# Side-chain swaps in an antibody against a DUF3303 protein

The target is a DUF3303 domain-containing protein, and the sequence used here may be just one domain of it. The site is built around a helix and the loop that follows it, with neighboring strands alongside. It offers a binder both aromatic rings and charged side chains.

Target sequence: MLFMIIERFRSGDAAPVYARFRSQGRLAPEGLKYISSWVSEDMSHCYQLMEADKTELLDEWMSNWKDLVDFEVVPVVTSAEASARAGKEEEKQCPQGSATE

The binder is an antibody Fv, made of a heavy-chain and a light-chain variable domain.

Starting design: VH: EVQLVESGGGLVQPGGSLRLSCAASGFTISNFIMNWVRQAPGKGLEWVGEIDNMGPFNTTHYAESVKGRFTISRDDSKNSLYLQMNSLKTEDTAVYYCARSRERNKKKEKKKKKKNPWGQGTTVTVSS VL: DIVMTQTPLSLSVTPGQPASISCKSSQSLVNIDGITLLNWVLQKPGQSPQRLIYEASNRSSGVPDRFSGSGSGTDFTLKISRVEAEDVGVYYCMQFLTLWTFGQGTKLEIK

This is the structural model for those sequences.
Amino acid sequence: MLFMIIERFRSGDAAPVYARFRSQGRLAPEGLKYISSWVSEDMSHCYQLMEADKTELLDEWMSNWKDLVDFEVVPVVTSAEASARAGKEEEKQCPQGSATE
Amino acid sequence: EVQLVESGGGLVQPGGSLRLSCAASGFTISNFIMNWVRQAPGKGLEWVGEIDNMGPFNTTHYAESVKGRFTISRDDSKNSLYLQMNSLKTEDTAVYYCARSRERNKKKEKKKKKKNPWGQGTTVTVSS
Amino acid sequence: DIVMTQTPLSLSVTPGQPASISCKSSQSLVNIDGITLLNWVLQKPGQSPQRLIYEASNRSSGVPDRFSGSGSGTDFTLKISRVEAEDVGVYYCMQFLTLWTFGQGTKLEIK
Repeated sequence: MLFMIIERFRSGDAAPVYARFRSQGRLAPEGLKYISSWVSEDMSHCYQLMEADKTELLDEWMSNWKDLVDFEVVPVVTSAEASARAGKEEEKQCPQGSATE
Repeated sequence: EVQLVESGGGLVQPGGSLRLSCAASGFTISNFIMNWVRQAPGKGLEWVGEIDNMGPFNTTHYAESVKGRFTISRDDSKNSLYLQMNSLKTEDTAVYYCARSRERNKKKEKKKKKKNPWGQGTTVTVSS
Repeated sequence: DIVMTQTPLSLSVTPGQPASISCKSSQSLVNIDGITLLNWVLQKPGQSPQRLIYEASNRSSGVPDRFSGSGSGTDFTLKISRVEAEDVGVYYCMQFLTLWTFGQGTKLEIK
């Protein structure tokens, strides 16, 4: 399962986060995979793509950082998967019953 | 167990190039800042540089003595760290070690304190 | 850069006697979590460096209790209560609050 993690630095400053990472690493449990991250141009937010089989892994990871970072967890899918889902939804809604039923 | 194994050292003439490798096992290198350290014969330990992938600070940093000549990189798929050394000087003769930053232990987890690993080193000799 | 200064640079000690090594940093090594980011590293003759003390005062696994680290902020001490022949080597303090820097090393020899 893919998740976009929206991270807001509580002080408006990433420096405390970097300081902890420098001394202790990411503090991610086994099974939680970091894929990529992007930082807002004003340096106030990080948008981090992660993969995990269980949401409990995300909770464990975030517990190491919640004093420095406010988190929002957004489950996501690839564009290809989103497109495939949209096609299935249309098939369900269209056909045979749509006109008079 | 955490292990770091350096390789790629050898004899090279001044102005030459070498690429050192550091293979990691027992941990994922992309979760840590990775460092190169060297020791010239009969001298102390000297930090060479670091690479990290931490969000806003995802960069490399180098000691002034090697800046512009050395490049640190990593390959996450091979869990390996590299040091590309160009324009080598006799002063670069040293044993080169890779090392990682330390992971903090949580009290709740009752984990043993983890060793901050040093590799066995690989020797680079720059000589005419 | 954070400068690490070790004294003395050399020690010659009779077995069974204590030894003390000082390390001073040019600025505080305490991070935002209250952790002191100073390690002591021992390099025995012909060997790779090995972590001896981490976070100023914690012994690494397998390190005898005759070794102790103390200090905070900018002033740190490594003590060996009773030096043994196997303690011969070079002792380094290092900081990792920022880009790593090492002290000059203290060579311990047996008299």

Residues are numbered sequentially along each chain, not by an antibody numbering scheme. All structures and binding outcomes here are computational predictions, not measurements.

In the starting model, heavy-chain CDR-H1 meets the target's loop at Arg26, while CDR-H2 and light-chain CDR-L1 lie against the target's helix. Each mutant is built on the running best and compared with it.

## Heavy-chain M54A

Heavy-chain Met54, in CDR-H2, rests against Val17, Tyr18 and Phe21 on the target's helix. Trimming it to alanine leaves predicted binding about the same, so the starting design remains the running best.

Ala54 reaches only target Phe21. Methionine's extra contacts apparently bring little net benefit in this setting.

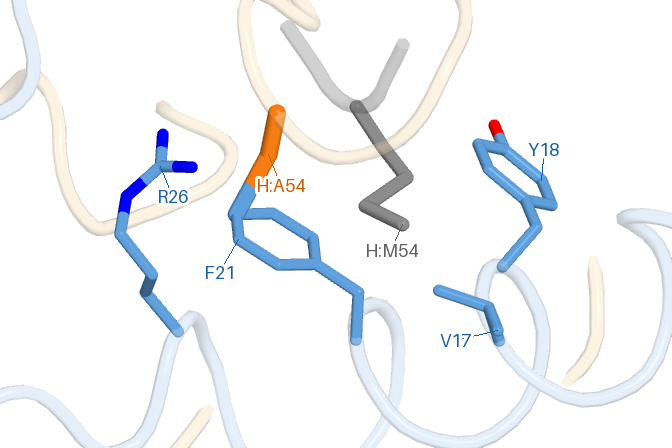
Heavy-chain M54A, with the old side chain in gray, the new one in orange, and target Val17, Tyr18, Phe21 and Arg26 in blue. In every panel, a dashed line is a polar contact in that particular model; the text goes by what most predictions agree on, which may be fewer bonds.

## Heavy-chain S30N

In CDR-H1, heavy-chain Ser30 makes a backbone hydrogen bond with target Arg26. The swap to asparagine is predicted to boost binding, and this mutant becomes the running best.

Asn30 keeps the same bond. Elsewhere, heavy-chain Met54 leaves target Val17, and heavy-chain Arg104 loses its hydrogen bond to target Gln24. These contacts don't explain the gain, though asparagine may suit the loop's shape better.

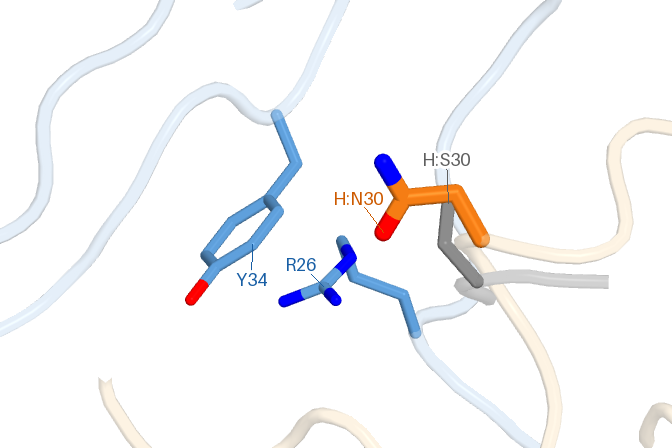
Heavy-chain S30N beside target Arg26 and Tyr34.

## Light-chain D33Q

Light-chain Asp33, in CDR-L1, forms a salt bridge with target Arg20 but also sits near the like charge of target Asp67. With neutral glutamine in its place, predicted affinity falls, and the aspartate stays.

Gln33 still hydrogen-bonds to Arg20. Heavy-chain Arg104 also regains its bond to target Gln24, and light-chain Ile32 picks up target Ala15. The likely lesson is that the salt bridge is worth more than these additions and the relief from repulsion combined.

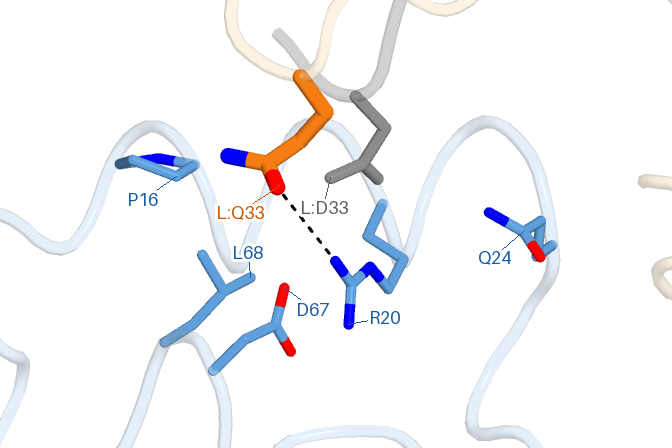
Light-chain D33Q among target Pro16, Arg20, Gln24, Asp67 and Leu68.

## Heavy-chain N53W

In the running best, heavy-chain Asn53 of CDR-H2 only grazes target Phe21, Arg26 and Tyr34. A tryptophan here scores about level with it and is not carried forward.

Trp53 does settle against Phe21. Pairing aromatic rings is often useful, but here the benefit may be offset by the cost of fitting in so large a group.

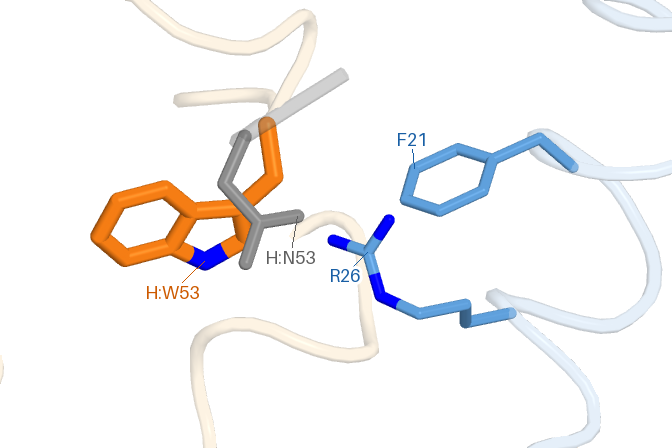
Heavy-chain N53W next to target Phe21 and Arg26.

## Light-chain F96N

This swap puts a small, polar asparagine in place of light-chain Phe96, a CDR-L3 residue that leans on target Ser23. Computed binding hardly moves, and the running best stands.

Asn96 gives up that contact and just brushes target Arg22, which suggests that the ring's contact with Ser23 contributes little.

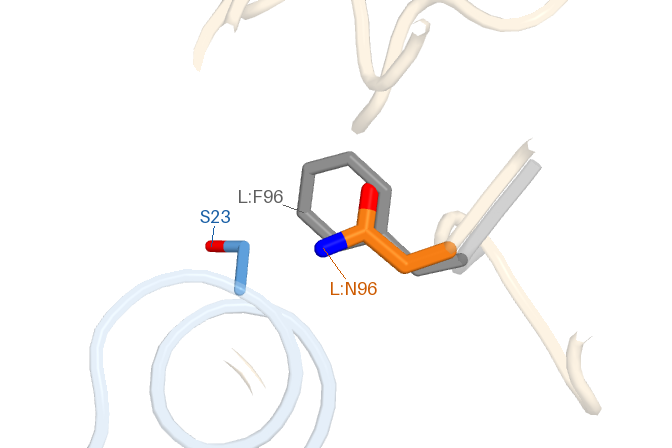
Light-chain F96N near target Ser23.

## Heavy-chain D52I/light-chain L99P

Heavy-chain Asp52, in CDR-H2, has no stable target contact in the running best, and light-chain Leu99, in CDR-L3, only skims target Arg22. Swapping them for isoleucine and proline, respectively, is computed to be favorable. Both swaps join the running best.

Ile52 lies against target Tyr18, while Pro99 remains at the fringe of Arg22. Nearby, heavy-chain Met54 recovers target Val17, and heavy-chain Pro56 gains target Phe9 and Ala14. Replacing a charge with a nonpolar group plausibly helps CDR-H2 settle onto this hydrophobic patch. Because the swaps arrive together, however, neither can be credited alone.

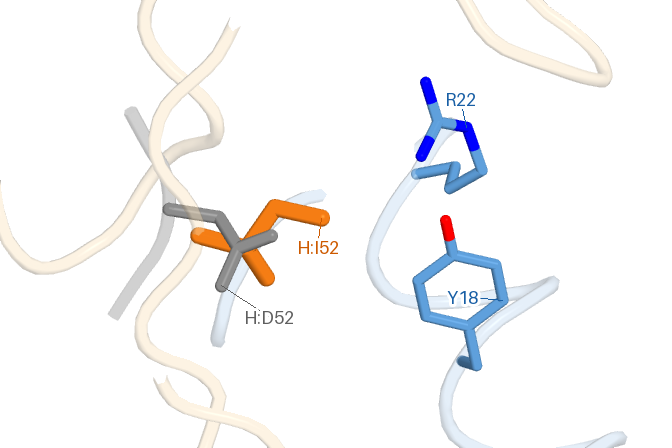
Heavy-chain D52I with target Tyr18 and Arg22.

## Light-chain I35M

Light-chain Ile35, in CDR-L1, sits against target Gln24 at the end of the helix. Methionine makes no appreciable difference to predicted affinity, so isoleucine is retained.

Met35 covers the same residue, and heavy-chain Arg104 gains a hydrogen bond to it. The position seems to accept either a branched or a flexible nonpolar side chain.

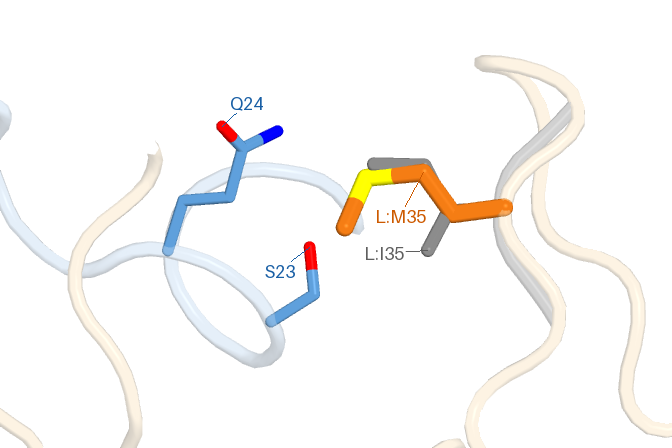
Light-chain I35M alongside target Ser23 and Gln24.

## Heavy-chain R102G

Despite its length, heavy-chain Arg102 in CDR-H3 makes only glancing contact with target Ser23. The glycine mutant is predicted to bind more tightly and takes over as the running best.

Gly102 is only marginally in touch with target Arg22 and Ser23, and light-chain Phe96 eases off Ser23, so no new contact accounts for the result. Perhaps it helps to remove a bulky positive group near an arginine-rich stretch of the target, or perhaps glycine lets the loop relax.

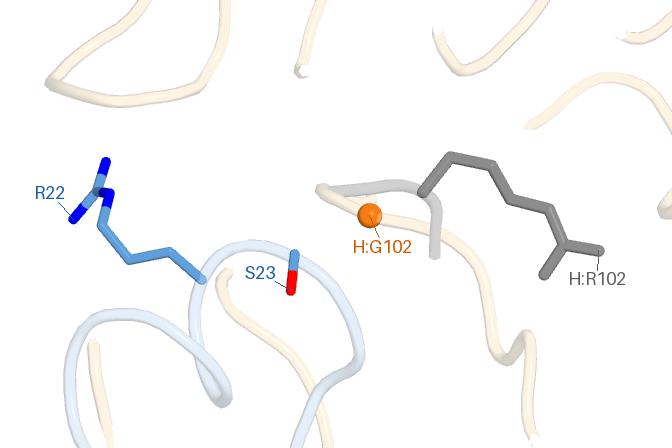
Heavy-chain R102G near target Arg22 and Ser23.

## Heavy-chain M54F/light-chain F96Y

Heavy-chain Met54, lying across target Val17, Tyr18 and Phe21, becomes phenylalanine. Light-chain Phe96, now at the edge of target Arg22 and Ser23, becomes tyrosine. The pair scores below the running best and is dropped.

Phe54 touches the same residues as methionine, and Tyr96 merely grazes Arg22. Heavy-chain Asn30 and Asn105 gain contacts with target Tyr34 and Gln24, respectively, but heavy-chain Pro56 loses target Ala14. A rigid ring may disturb the seating of CDR-H2, although this mutant can't separate the two swaps.

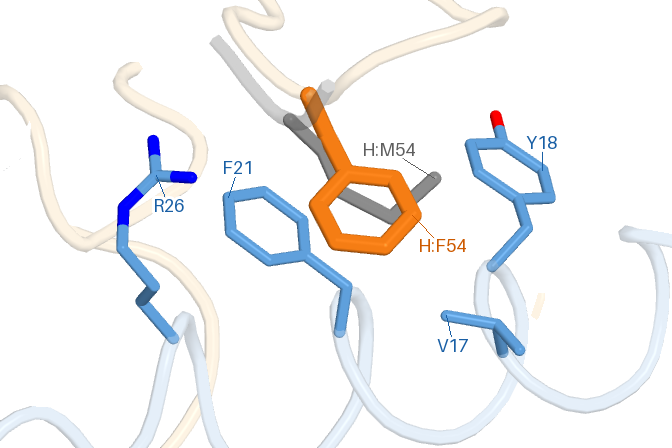
Heavy-chain M54F with target Val17, Tyr18, Phe21 and Arg26.

## Heavy-chain F32P

Heavy-chain Phe32, in CDR-H1, has only faint contact with target Phe21, Gln24 and Gly25. Proline at this position is predicted to diminish binding sharply, and the running best keeps its phenylalanine.

Pro32 makes no lasting contact, and its neighbors loosen their hold on target Arg26. Heavy-chain Asn30 loses its backbone hydrogen bond, while heavy-chain Asn31 loses its side-chain bond and packing. New contacts from heavy-chain Ser101 to target Arg22 and heavy-chain Arg104 to target Gln24 don't compensate. Proline restricts the backbone and lacks an amide hydrogen, so it probably distorts the loop that holds Arg26.

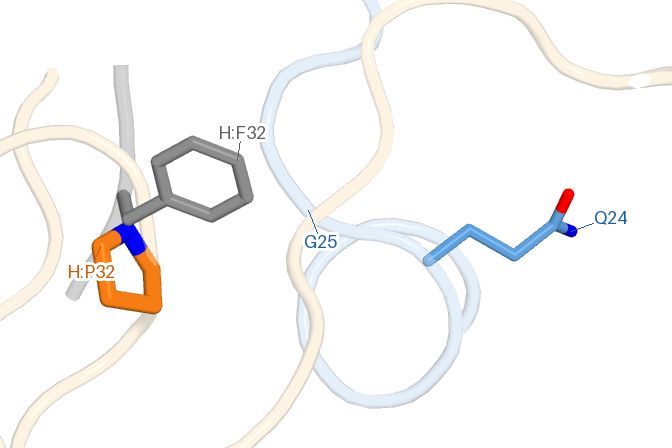
Heavy-chain F32P beside target Gln24 and Gly25.

## Light-chain L97F

Light-chain Leu97, in CDR-L3, scarcely reaches target Arg22. Predicted binding is essentially unchanged with phenylalanine, and the swap is set aside.

Phe97 is just as peripheral, though heavy-chain Pro56 picks up target Val17 elsewhere. The larger side chain probably has no target surface close enough to use.

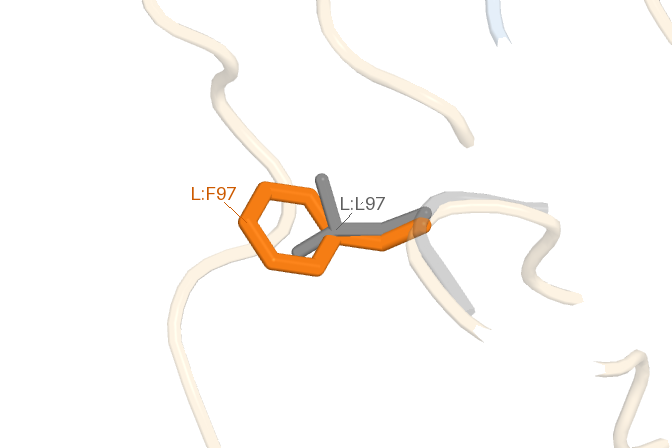
Light-chain L97F, with no target residue near enough to be drawn.

## Heavy-chain N30Y

Heavy-chain Asn30, with its backbone hydrogen bond to target Arg26, now becomes tyrosine. Predicted affinity falls steeply, so asparagine stays.

Tyr30 preserves the bond and adds packing against target Arg26 and Tyr34. Meanwhile, heavy-chain Asn53 loses the packing it has by now with Tyr34, and heavy-chain Arg104 comes away from target Leu27. The ring seems to make its contacts at the expense of more valuable ones.

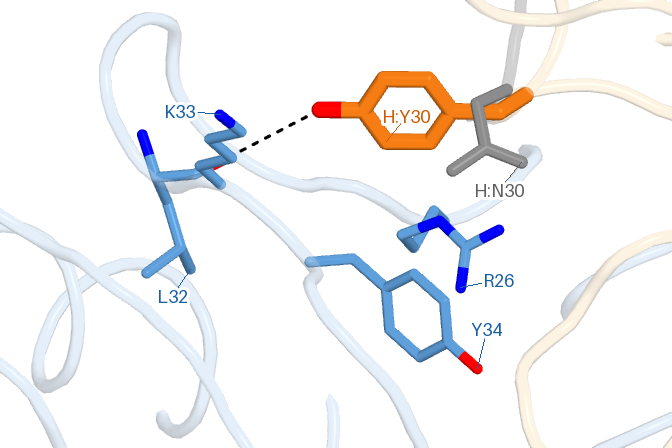
Heavy-chain N30Y among target Arg26, Leu32, Lys33 and Tyr34.

## Heavy-chain M54A on a different background

Heavy-chain Met54 spans target Val17, Tyr18 and Phe21 as it does in the starting design, but the running best now carries heavy-chain S30N/D52I/R102G and light-chain L99P. In this setting, the alanine mutant scores above the running best and replaces it.

Ala54 again touches only Phe21. This time heavy-chain Pro56 moves onto Val17, while heavy-chain Arg104 loses target Leu27. With Ile52 now covering Tyr18, methionine's reach may be redundant, and removing it may let CDR-H2 sit closer. A swap that is neutral on one background can be favorable on another.

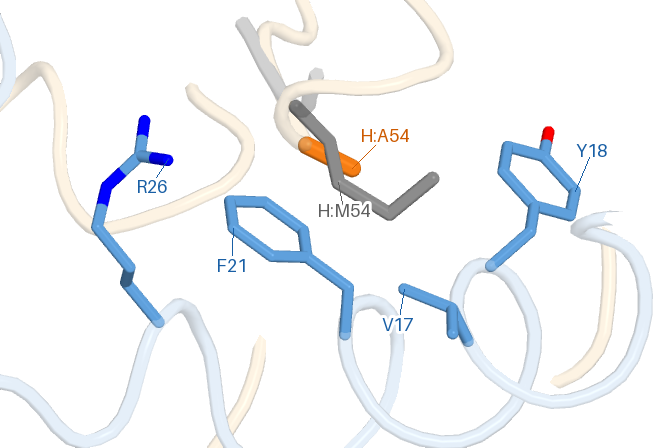
Heavy-chain M54A facing target Val17, Tyr18, Phe21 and Arg26.

## Heavy-chain G102S

Heavy-chain Gly102 lies at the margin of target Arg22 and Ser23. Serine is computed to be roughly neutral here, leaving glycine in the running best.

Ser102 lightly brushes target Ser23, Gln24 and Gly25, and the backbone hydrogen bond between heavy-chain Glu103 and Ser23 disappears. Since serine does about as well as glycine, the earlier gain probably owes more to losing arginine than to glycine's special flexibility.

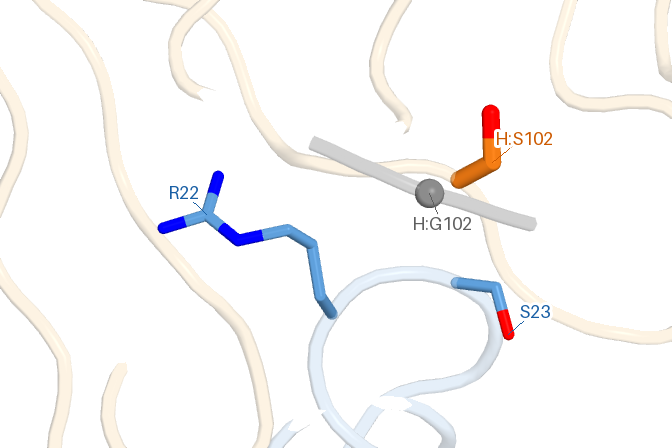
Heavy-chain G102S next to target Arg22 and Ser23.

## Heavy-chain A54F

Heavy-chain Ala54, resting on target Phe21, is swapped for phenylalanine with no accompanying change. The mutant is predicted to bind much more weakly and is discarded.

Phe54 reaches target Val17 and Trp65 as well as Phe21. However, heavy-chain Pro56 loses Val17, and light-chain Leu97 loses a backbone hydrogen bond with target Arg22. The ring may act as a wedge that shifts the antibody, a reading that also fits the earlier double mutant containing Phe54.

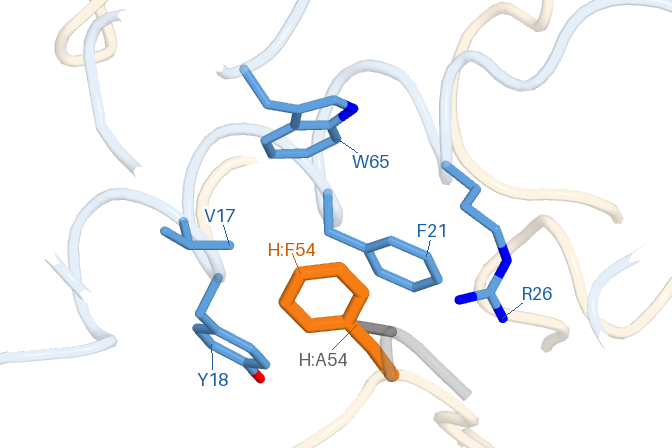
Heavy-chain A54F with target Val17, Tyr18, Phe21, Arg26 and Trp65.

## Heavy-chain G55N/F57W

In CDR-H2, heavy-chain Gly55 makes a backbone hydrogen bond with target Ser37, and heavy-chain Phe57 lies against target Ala14 and Tyr18. Enlarging them to asparagine and tryptophan is computed to be strongly unfavorable, and neither swap is kept.

Asn55 hydrogen-bonds to target Ser37 and Gln48 and presses on Val39 and Cys46, while Trp57 keeps phenylalanine's partners. Between them, heavy-chain Pro56 shifts from target Val17 to Val39 and Met43. Light-chain Leu97 also loses its bond with target Arg22. The added bulk likely pushes the loop out of place, though either swap or both could be responsible.

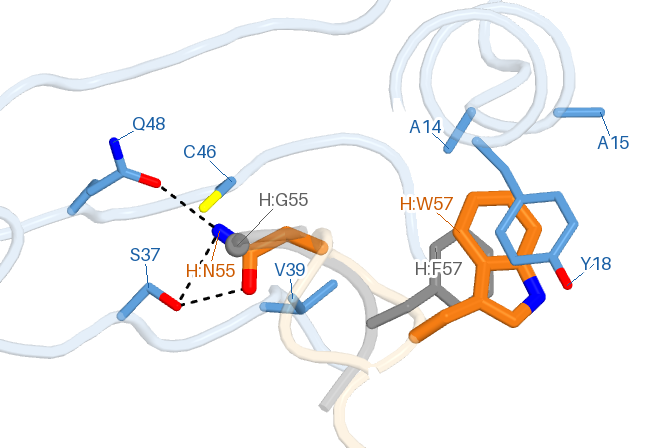
Heavy-chain G55N/F57W among target Ala14, Tyr18, Ser37, Val39, Cys46 and Gln48.

## The overall best design

The best design carries heavy-chain S30N/D52I/M54A/R102G and light-chain L99P. It is predicted to bind far more tightly than the starting design, and its interface is modelled with confidence.

Final design: VH: EVQLVESGGGLVQPGGSLRLSCAASGFTINNFIMNWVRQAPGKGLEWVGEIINAGPFNTTHYAESVKGRFTISRDDSKNSLYLQMNSLKTEDTAVYYCARSGERNKKKEKKKKKKNPWGQGTTVTVSS VL: DIVMTQTPLSLSVTPGQPASISCKSSQSLVNIDGITLLNWVLQKPGQSPQRLIYEASNRSSGVPDRFSGSGSGTDFTLKISRVEAEDVGVYYCMQFLTPWTFGQGTKLEIK

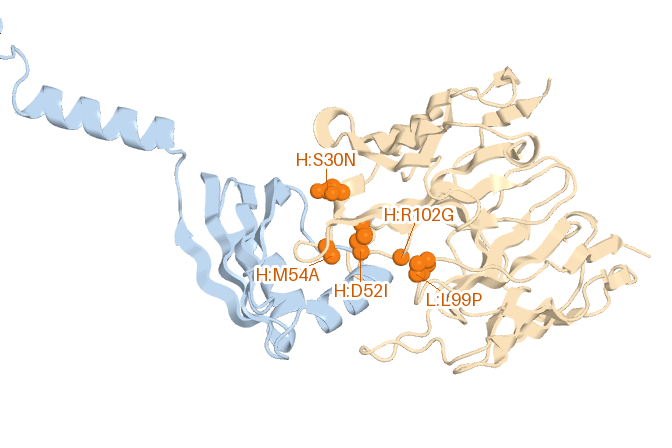
The whole final complex, with the target in pale blue, the binder in pale orange and the side chains that differ from the start as orange spheres.

## What this target wants from a binder

The predictions favor a compact, largely nonpolar CDR-H2 on the patch around target Val17, Tyr18 and Phe21. On the heavy chain, Ile52 and Phe57 cover that tyrosine, while Ile33 and a small Ala54 meet the phenylalanine. Heavy-chain Gly55 and Pro56 fit against the target's strands, with the proline also reaching Val17.

The target's arginines call for polar partners. Arg26 is held by heavy-chain Asn30, Asn31 and Asn53, largely through backbone hydrogen bonds. Target Arg22 pairs with heavy-chain Glu50 and the backbone of light-chain Leu97 and Thr98. Opposite target Arg20, the predictions prefer an acidic light-chain Asp33 to a neutral amide, even with target Asp67 nearby.

At heavy-chain position 102, a small residue is favored over arginine, while light-chain positions 35, 96 and 97 tolerate the single swaps tried. The predictions argue against proline at heavy-chain position 32, aromatic rings at heavy-chain positions 30 and 54, and enlarging heavy-chain positions 55 and 57 together. On this surface, they favor side chains that leave their neighbors' contacts intact over larger ones that simply touch more of the target.